# A nanobody interface on nicotinamide-nucleotide amidohydrolase PncC

## The starting design and its site

The target was nicotinamide-nucleotide amidohydrolase PncC, and the binder was a 112-residue nanobody. All structures and binding effects described here were predicted by computation rather than measured in a laboratory.

Target sequence: MNIPMQAVSFLTSRGLKLATAESCTGGQIASYLASVPGSGACLDVGFVSYSPSGKAGFLGVRRTTMEQFGLTSEEVAHEMAEGVLRQEGCCADVAVSNTGLADAAPEGGPPAGTQCFAWSFRTRNGELLTFTETRLFPGDRNEVRSAAALYALSRIEHYFDRLPRTQREHSQRTSP

Starting nanobody: EVQLVESGGGLVQAGGSLRLSCVASGITIEYSALAWYRQPPGNERDWVATIIDDLKSYADSVKGRFTVSRDNAKNTLYLQMNSLEPEDTATYYCWDGPEDIWGQGTLVTVSS

The predicted pose of the binder on its target:
């Protein structure tokens, strides 16, 4: 299991704590990370929010966003990731979110296997900077969910490196 | 710069085997999400197999016959194709999901 180990190594080396906001992946992003010895140093909190009411009530996803863009959208993923970072008591520096379709596609919507992600970073001035992706994962329900969870972890470092350099520096002083 | 280069295609009799290779440069395949796709003559590109970390998944039409793997030291993705059928005739492409980069393809022709 190389991707979760690399994610823990990256997060701990930079003194970063991760939070998750998962729908389709059902907690597997957090579970993959937690499977790595030492992950307690970098895993803060995980939310699993399957329903529209869960997304709105616990993560602050706007109902207008869900209505306008659909549940499987980068816009919903964006609000999920930022929503977890805005939770009272959340100490995470980065959030990753997922919303997607494992094995069923609504008419007129994206195909089955479509997964949307966001990676949101807390900066020195308290602002959030967020990146999003949409990817199609073919395969059966559990193959889709597992692949999406690993993919989400694999992109944390990529998007961290795309932050402006001044925004990255606030976290390095918390490393042992 | 990122490049993917496929090789190993050719003409093979039905029931035969081939191994395709995809050599990557500019990325580290160990931590990437990689896939094989194929495009039959006159048709759309179809998914064949995905490998991400230790997770491997396959299209129903190739399950049990095809195996995806990688050699991290050689930065190379493989597709082992066994029990080939004429319906497997296609140009095979490797794809890197994170960079959204395709190779140029390698033609596989399966004769009856």
């Amino acid at each position: 299991m190389n991707i979760p180990m690399q994610a823990v190594s990256f997060l701990t080396s930079r003194g970063l704590k991760l939070a998750t906001a998962e729908s389709c992946t059902g907690g597997q992003i957090a579970s993959y990370l937690a499977s790595v010895p030492g992950s307690g140093a970098c895993l803060d909190v995980g939310f699993v929010s399957y329903s529209p009411s869960g997304k709105a009530g616990f993560l602050g996803v706007r109902r207008t966003t869900m209505e306008q863009f659909g549940l499987t959208s980068e816009e919903v993923a964006h609000e999920m990731a930022e929503g977890v970072l805005r939770q009272e008591g959340c100490c995470a520096d980065v959030a990753v979110s997922n919303t997607g379709l494992a094995d069923a596609a609504p008419e007129g919507g994206p195909p089955a296997g479509t997964q949307c992600f966001a990676w949101s970073f807390r900066t020195r001035n308290g602002e959030l900077l967020t990146f999003t992706e949409t990817r199609l994962f073919p395969g059966d329900r559990n193959e889709v969910r597992s692949a999406a969870a690993l993919y989400a972890l694999s992109r944390i470092e990529h998007y961290f490196d795309r932050l402006p350099r001044t925004q990255r520096e606030h976290s390095q002083r918390t490393s042992p | 710069e990122v490049q993917l280069v496929e090789s190993g295609g050719g003409l093979v009799q039905a029931g035969g085997s081939l191994r395709l290779s995809c050599v990557a440069s500019g990325i580290t395949i160990e931590y990437s999400a990689l896939a094989w796709y194929r495009q039959p003559p006159g048709n759309e590109r179809d998914w064949v197999a995905t490998i991400i970390d230790d997770l491997k998944s396959y299209a129903d039409s190739v399950k049990g016959r095809f195996t995806v793997s990688r050699d991290n030291a050689k930065n190379t993705l493989y597709l082992q194709m066994n029990s080939l059928e004429p319906e497997d005739t296609a140009t095979y492409y490797c794809w890197d999901g994170p960079e959204d980069i395709w190779g140029q393809g390698t033609l596989v022709t399966v004769s009856s």

Residues are numbered sequentially along each chain, without an antibody numbering scheme.

The nanobody sat across the target's amino terminus, a helical face running from Glu143 to Arg155, and a neighbouring strand and loop. In CDR1, binder Glu30 hydrogen-bonded to target Asn2, Tyr31 lay against Gln6, and Ala33 against Tyr151. In CDR2, binder Ile52 and Leu55 covered a largely hydrophobic patch around target Ala147 and Leu150, Asp53 and Asp54 engaged the amino terminus, and Ser57 met Glu143. Framework Trp47 rested on target Pro138 and Gly139, while in CDR3 Gly97 reached target Arg135 and Pro98 reached Tyr151 and Arg155.

Each candidate carried one or two mutations in the nanobody and was compared with the running best from which it was made.

## The amino terminus and the Arg135 strand

The first candidate combined Asp53Arg and Asp54Asn in CDR2. Asp53 had packed against target Met1, Asn2 and Ile3 and hydrogen-bonded to the backbone of the latter two, while Asp54 had bonded to the backbone of Met1. With these mutations, the complex was predicted to form far less readily, and the starting design was kept. The variant could not be placed reliably on the target. A long, positive arginine may have fitted poorly where a short carboxylate had accepted backbone hydrogen bonds, although Asn54 could also have contributed.

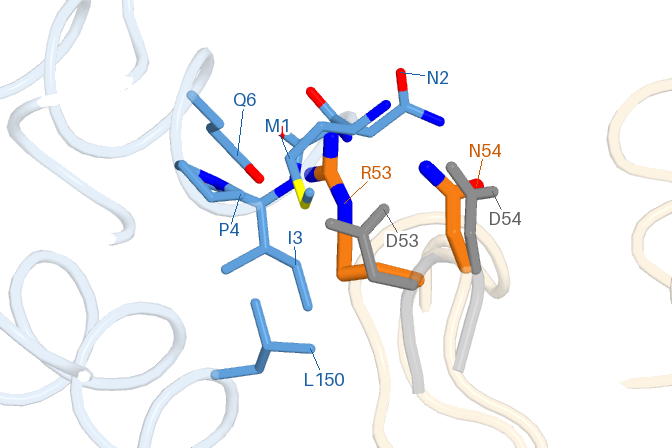
Asp53Arg and Asp54Asn overlaid on the starting pose near target Met1, Asn2 and Ile3, with old side chains in gray, new ones in orange and target residues in blue. Dashes in these pictures mark polar contacts in a single prediction; a bond that most other predictions lack is treated as absent in the text.

Gly97Asn altered a CDR3 residue whose backbone had hydrogen-bonded to target Arg135. This variant was expected to bind much more tightly and became the running best. Yet Asn97 only grazed target Arg135, Leu136 and Phe137. Elsewhere, binder Asp54 and Leu55 came to lie against target Met1, while Ala33 eased away from Tyr151 and Leu55 from Ala147. These contacts did not explain so large a gain. Replacing a flexible glycine may have steadied the loop.

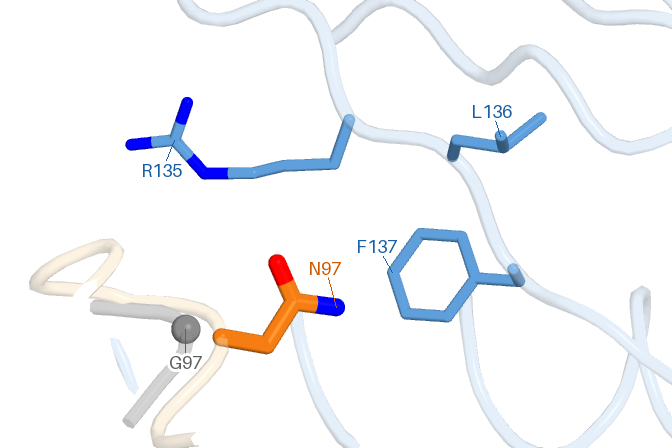
Gly97Asn beside target Arg135, Leu136 and Phe137.

Asp53Ser and Asn97Tyr changed both the aspartate bonded to the target's amino-terminal backbone and the asparagine skimming its strand. In the prediction, the pair seemed to hurt badly, and it was dropped. No dependable pose emerged, so the cost of a shorter, uncharged residue at 53 could not be separated from that of a bulky ring at 97.

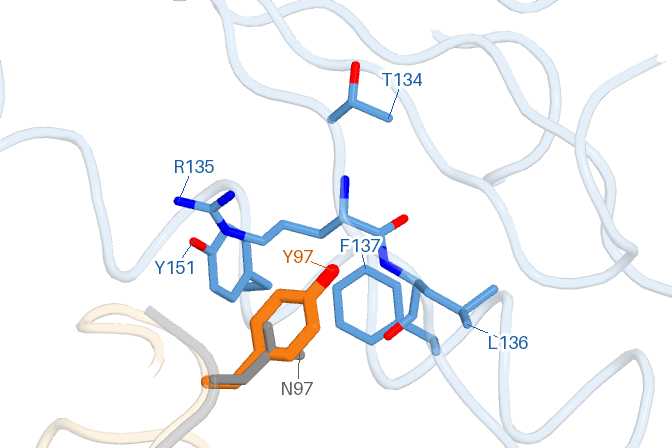
Asn97Tyr overlaid on the running best's pose near target Arg135, Leu136, Phe137 and Tyr151.

## Tyr151 and the helix faces

Ala33Gly removed a CDR1 methyl group that had only brushed target Tyr151 in the running best. The modelled interface bound far worse, and alanine stayed. Gly33 had no consistent contact with the target. The loss was large for so light a contact, suggesting that a side chain here also helped to hold the nanobody's local shape.

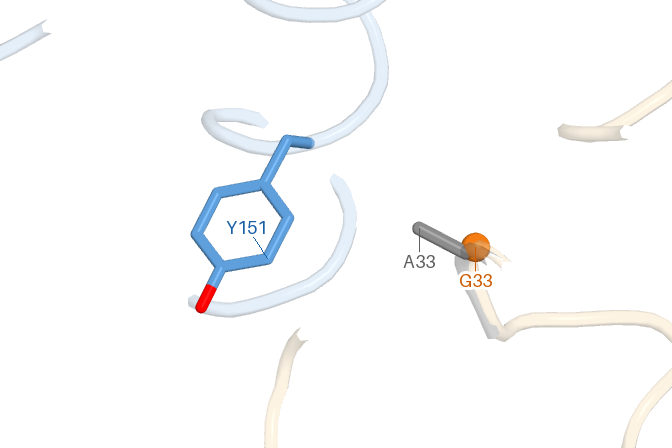
Ala33Gly opposite target Tyr151.

Asp53Asn was paired with Leu55Ile. Asp53 had held the amino-terminal backbone, and Leu55 had lain against target Met1, Ser146 and Leu150. The complex was predicted to form much less readily, so neither mutation was retained. Its binding geometry was uncertain. Although both substitutions looked conservative, one removed a charge and the other moved a branch closer to the backbone, and either might have disturbed the fit of CDR2.

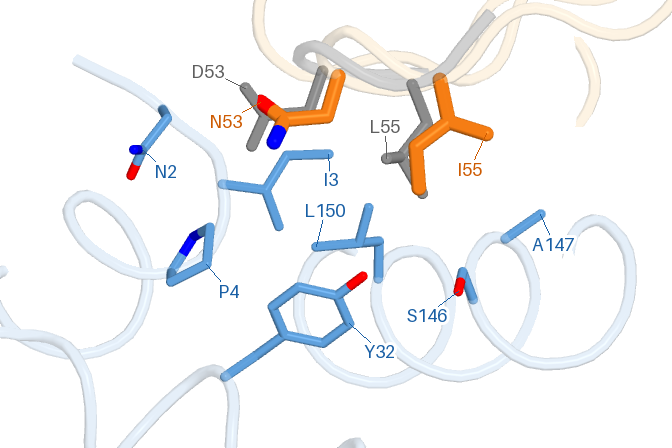
Asp53Asn and Leu55Ile near target Asn2, Ile3, Ser146, Ala147 and Leu150.

Asp53Ile and Asp54Phe put hydrophobic side chains in place of the aspartates that had bonded to the backbone of target Met1 through Ile3. This variant was expected to bind far less tightly than the running best and was set aside. It found no convincing position on the target. The new residues probably added bulk beside polar backbone groups without offering them side-chain hydrogen bonds.

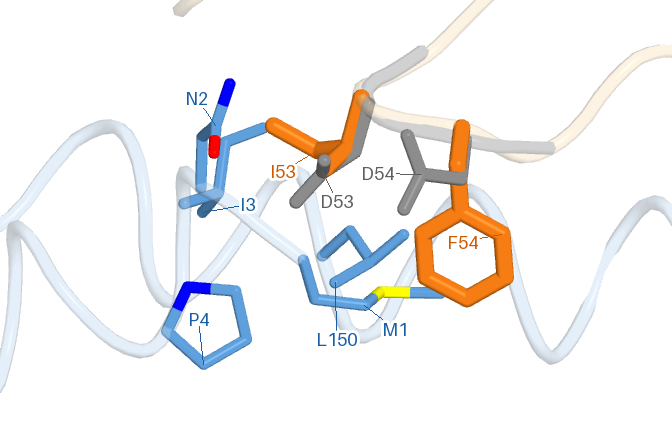
Asp53Ile and Asp54Phe overlaid on the running best's pose near target Met1, Asn2, Ile3 and Leu150.

Tyr31Val and Asp53Met replaced a ring that had covered target Asn2, Ile3 and Gln6, along with the adjacent backbone-binding aspartate. The combination seemed to hurt predicted binding severely and was discarded. Val31 reached only Gln6, while Met53 lay against target Asn2, Pro4 and Leu150 without the former hydrogen bonds. Binder Glu30 shifted from target Asn2 to Met1, and Asp54 lost its packing against Met1. The new hydrophobic contacts apparently could not compensate for a smaller residue at 31 and a rearranged fit at the terminus.

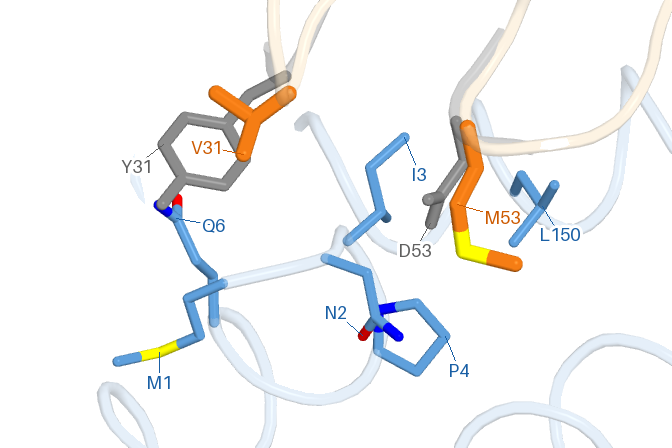
Tyr31Val and Asp53Met near target Asn2, Ile3, Pro4, Gln6 and Leu150.

## Around Glu143 and Pro138

Ser57Thr added a methyl group to the CDR2 residue resting on target Glu143. The computed interface bound about as well as before, and the running best was unchanged. Thr57 kept the Glu143 contact, while binder Leu55 exchanged target Met1 for Ala147. The site appeared to accept either small hydroxyl-bearing residue.

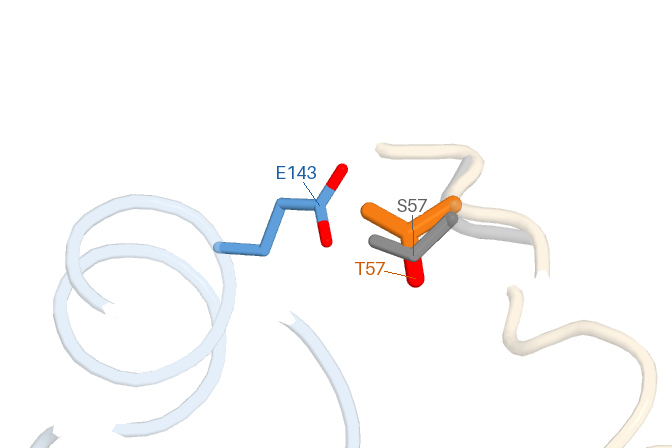
Ser57Thr beside target Glu143.

Thr50Ile and Ser57Arg changed a threonine at the fringe of target Pro138 and the serine against Glu143. The complex was predicted to form far less readily, and both mutations were rejected. Ile50 did settle against Pro138 and Arg57 against Glu143, but the arginine showed no salt bridge. Binder Glu30 and Tyr31 both lost their packing against target Asn2. Added bulk on this side may have shifted the nanobody enough to loosen the other.

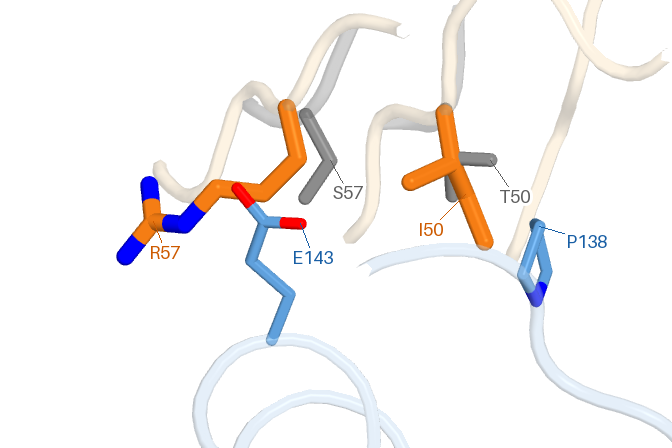
Thr50Ile and Ser57Arg with target Pro138 and Glu143.

## The perimeter, from Met1 to the strand

Asp53Leu and Asp54Glu revisited the residues bonded to the target's amino-terminal backbone, with Asp54 also resting against Met1. The variant was expected to bind much less tightly and was not carried forward. Its placement was unreliable. Keeping a negative charge at 54 was apparently insufficient when that side chain grew longer and its neighbour became hydrophobic.

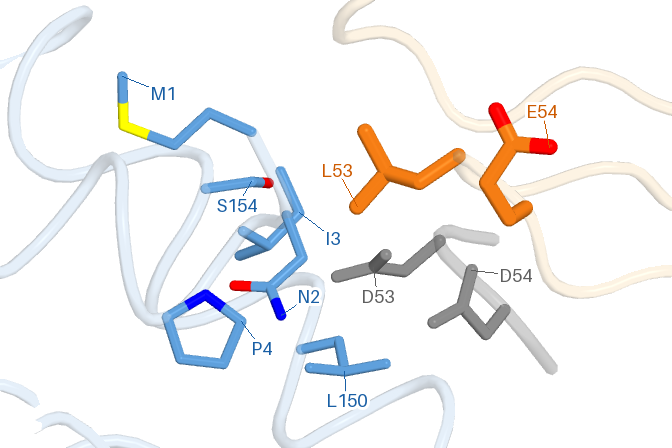
Asp53Leu and Asp54Glu near target Met1, Asn2, Ile3 and Leu150.

Ser57Ala removed the hydroxyl beside target Glu143, and Asn97Gly restored glycine where asparagine had lightly touched the strand. Together they seemed to hurt greatly in the prediction, leaving the running best in place. No trustworthy pose was obtained. The loss was consistent with undoing the earlier gain at 97, so it said little about alanine at 57.

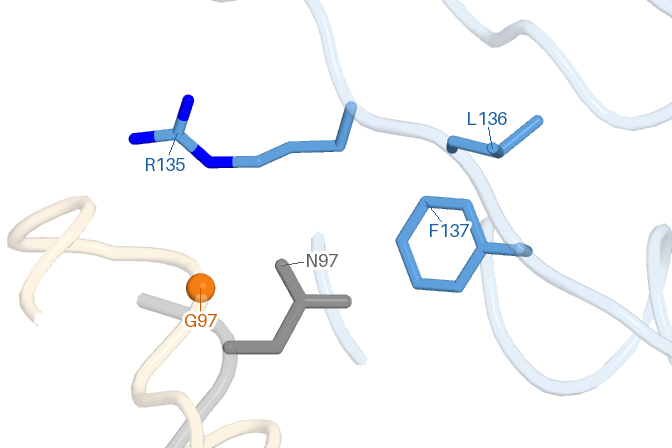
Asn97Gly beside target Arg135, Leu136 and Phe137.

Glu30Ser was combined with Asn97Tyr. Glu30 had packed against and hydrogen-bonded to target Asn2, while Asn97 had skirted Arg135 through Phe137. The modelled interface bound worse, though not drastically, and the pair was dropped. Tyr97 lay against target Phe137 and binder Leu55 regained Ala147, but Ser30 made no lasting contact. Binder Tyr31 lost target Asn2, and Asp53 lost both Met1 and its bond to the Asn2 backbone. A looser hold on the terminus may have outweighed the aromatic contact, with either mutation potentially responsible.

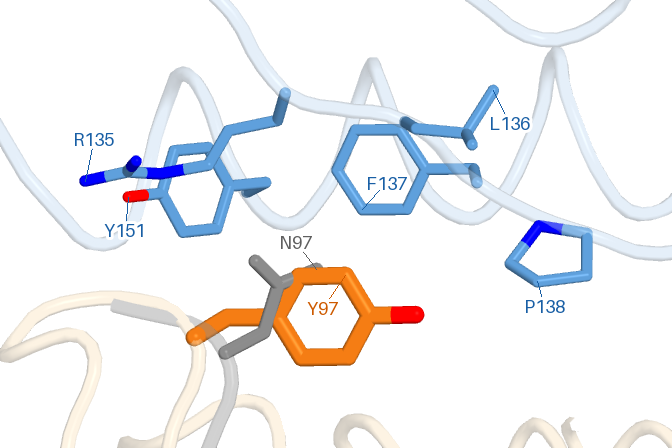
Asn97Tyr near target Arg135, Leu136, Phe137 and Pro138.

Tyr31Gly and Asp54Ser removed the ring over target Asn2, Ile3 and Gln6 and shortened the residue bonded to Met1. The complex was predicted to form far less readily, and the candidate was abandoned. The nanobody had no well-defined position. Losing the ring's broad surface was a plausible cause, though the serine's share remained unknown.

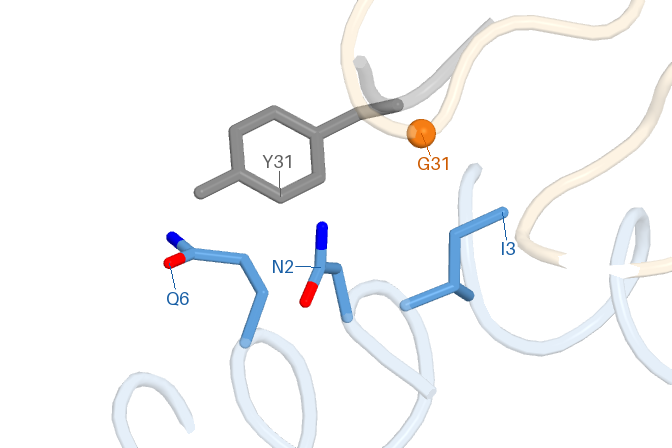
Tyr31Gly overlaid on the running best's pose near target Asn2, Ile3 and Gln6.

## Ile3, Tyr151 and their neighbours

Asp53Gly and Ser57Thr changed the aspartate bonded to the backbone of target Asn2 and Ile3 and the serine against Glu143. This variant was expected to bind more tightly and became the running best. Gly53 made only glancing contact with Asn2 and Ile3, and Thr57 stayed against Glu143. Binder Ala33 and Leu55 closed onto target Tyr151 and Ala147 respectively, while Glu30 released Asn2 and Asp54 lost its packing against Met1.

Because Ser57Thr alone had been neutral, glycine was the likelier source of the gain, possibly helped by threonine. The aspartate's hydrogen bonds were evidently dispensable. Glycine may have allowed a turn or a close approach that the other replacements could not, letting the nanobody settle onto the helix.

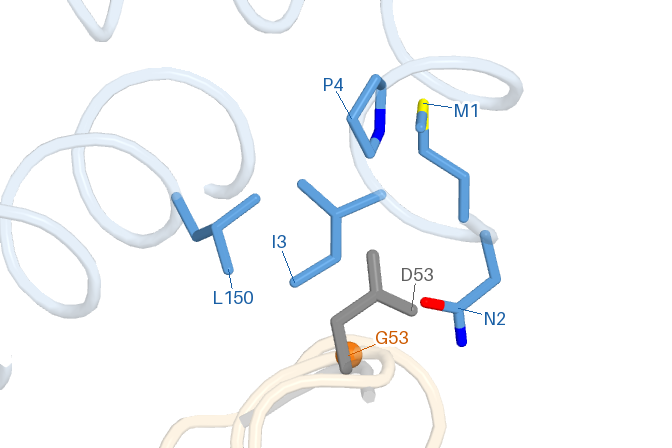
Asp53Gly near target Met1, Asn2, Ile3, Pro4 and Leu150.

Ala33Asn and Asp100Gln replaced the alanine against target Tyr151 and a CDR3 aspartate that had no persistent target contact. The pair seemed to help predicted binding, and both mutations entered the running best. Asn33 kept the Tyr151 contact, while Gln100 reached target Arg135. Binder Asn97 now also packed against Arg135 and hydrogen-bonded to it through its backbone. Glutamine's longer reach may have helped seat CDR3 on the strand, but neither mutation was tested alone.

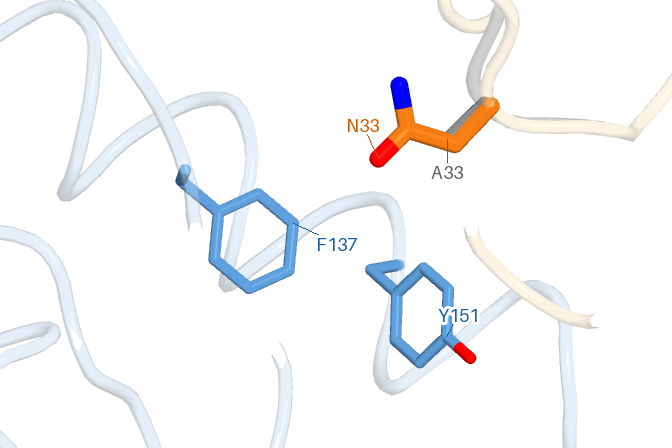
Ala33Asn near target Phe137 and Tyr151.

Tyr31Trp enlarged the ring lying over target Asn2, Ile3 and Gln6. The computed interface bound essentially no differently, so tyrosine was retained. Trp31 packed only against Gln6. Considered alongside the valine and glycine candidates, this suggested that a large aromatic residue suited the position, with no benefit from further size.

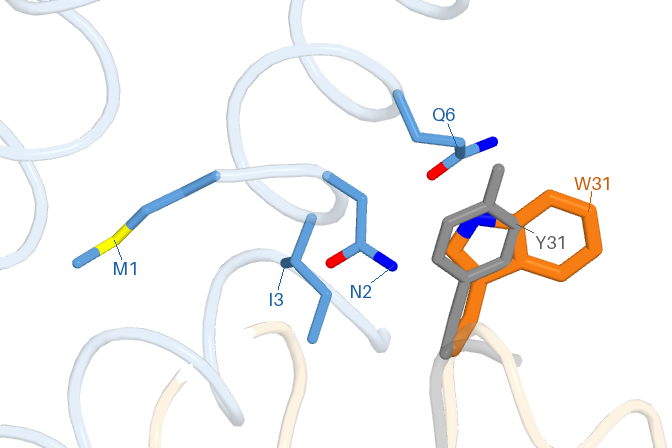
Tyr31Trp near target Met1, Asn2, Ile3 and Gln6.

## The resulting design

The best design carried Ala33Asn, Asp53Gly, Ser57Thr, Gly97Asn and Asp100Gln. It was predicted to bind far better than the starting nanobody, with a confidently modelled interface.

Final nanobody: EVQLVESGGGLVQAGGSLRLSCVASGITIEYSNLAWYRQPPGNERDWVATIIGDLKTYADSVKGRFTVSRDNAKNTLYLQMNSLEPEDTATYYCWDNPEQIWGQGTLVTVSS

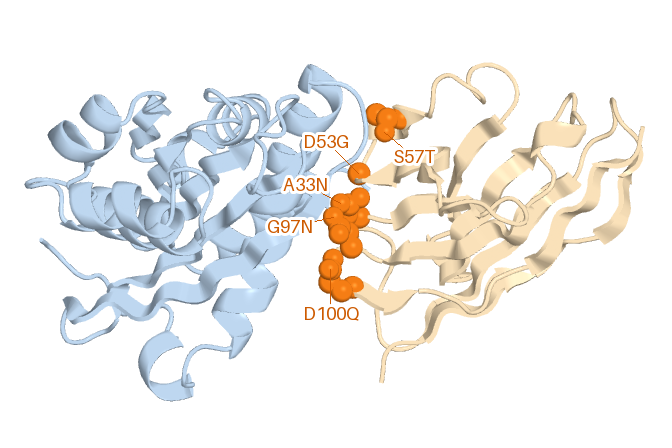
The whole final complex, with the target in pale blue, the binder in pale orange and side chains that differ from the start as orange spheres.

## What the predictions favored on PncC

The predictions favored a hydrophobic centre. Binder Ile52 covered target Ile3, Ala147, Leu150 and Tyr151, with Leu55 alongside on Ser146, Ala147 and Leu150. Binder Pro98 met target Tyr151 and Arg155, and Trp47 covered Pro138 and Gly139. Of these binder positions only 55 was varied, so their importance was inferred mainly from contacts.

Around that centre, the predictions favored an aromatic residue at binder position 31 over target Gln6, alanine or asparagine at 33 against Tyr151, glycine at 53 beside the amino terminus, and serine or threonine at 57 against Glu143. Along the strand they favored Asn97, which in the final model also hydrogen-bonded to the backbone of target Leu136. Gln100 against target Arg135 was supported only in combination with Asn33.

The clearest things to avoid were glycines at binder positions 33 and 97. Predicted binding also fell with every non-glycine replacement of Asp53, every replacement of Asp54, small residues at 31, tyrosine at 97, and added bulk at 50 and 57 together. All of those came from paired mutations, so they were weaker evidence against any single residue.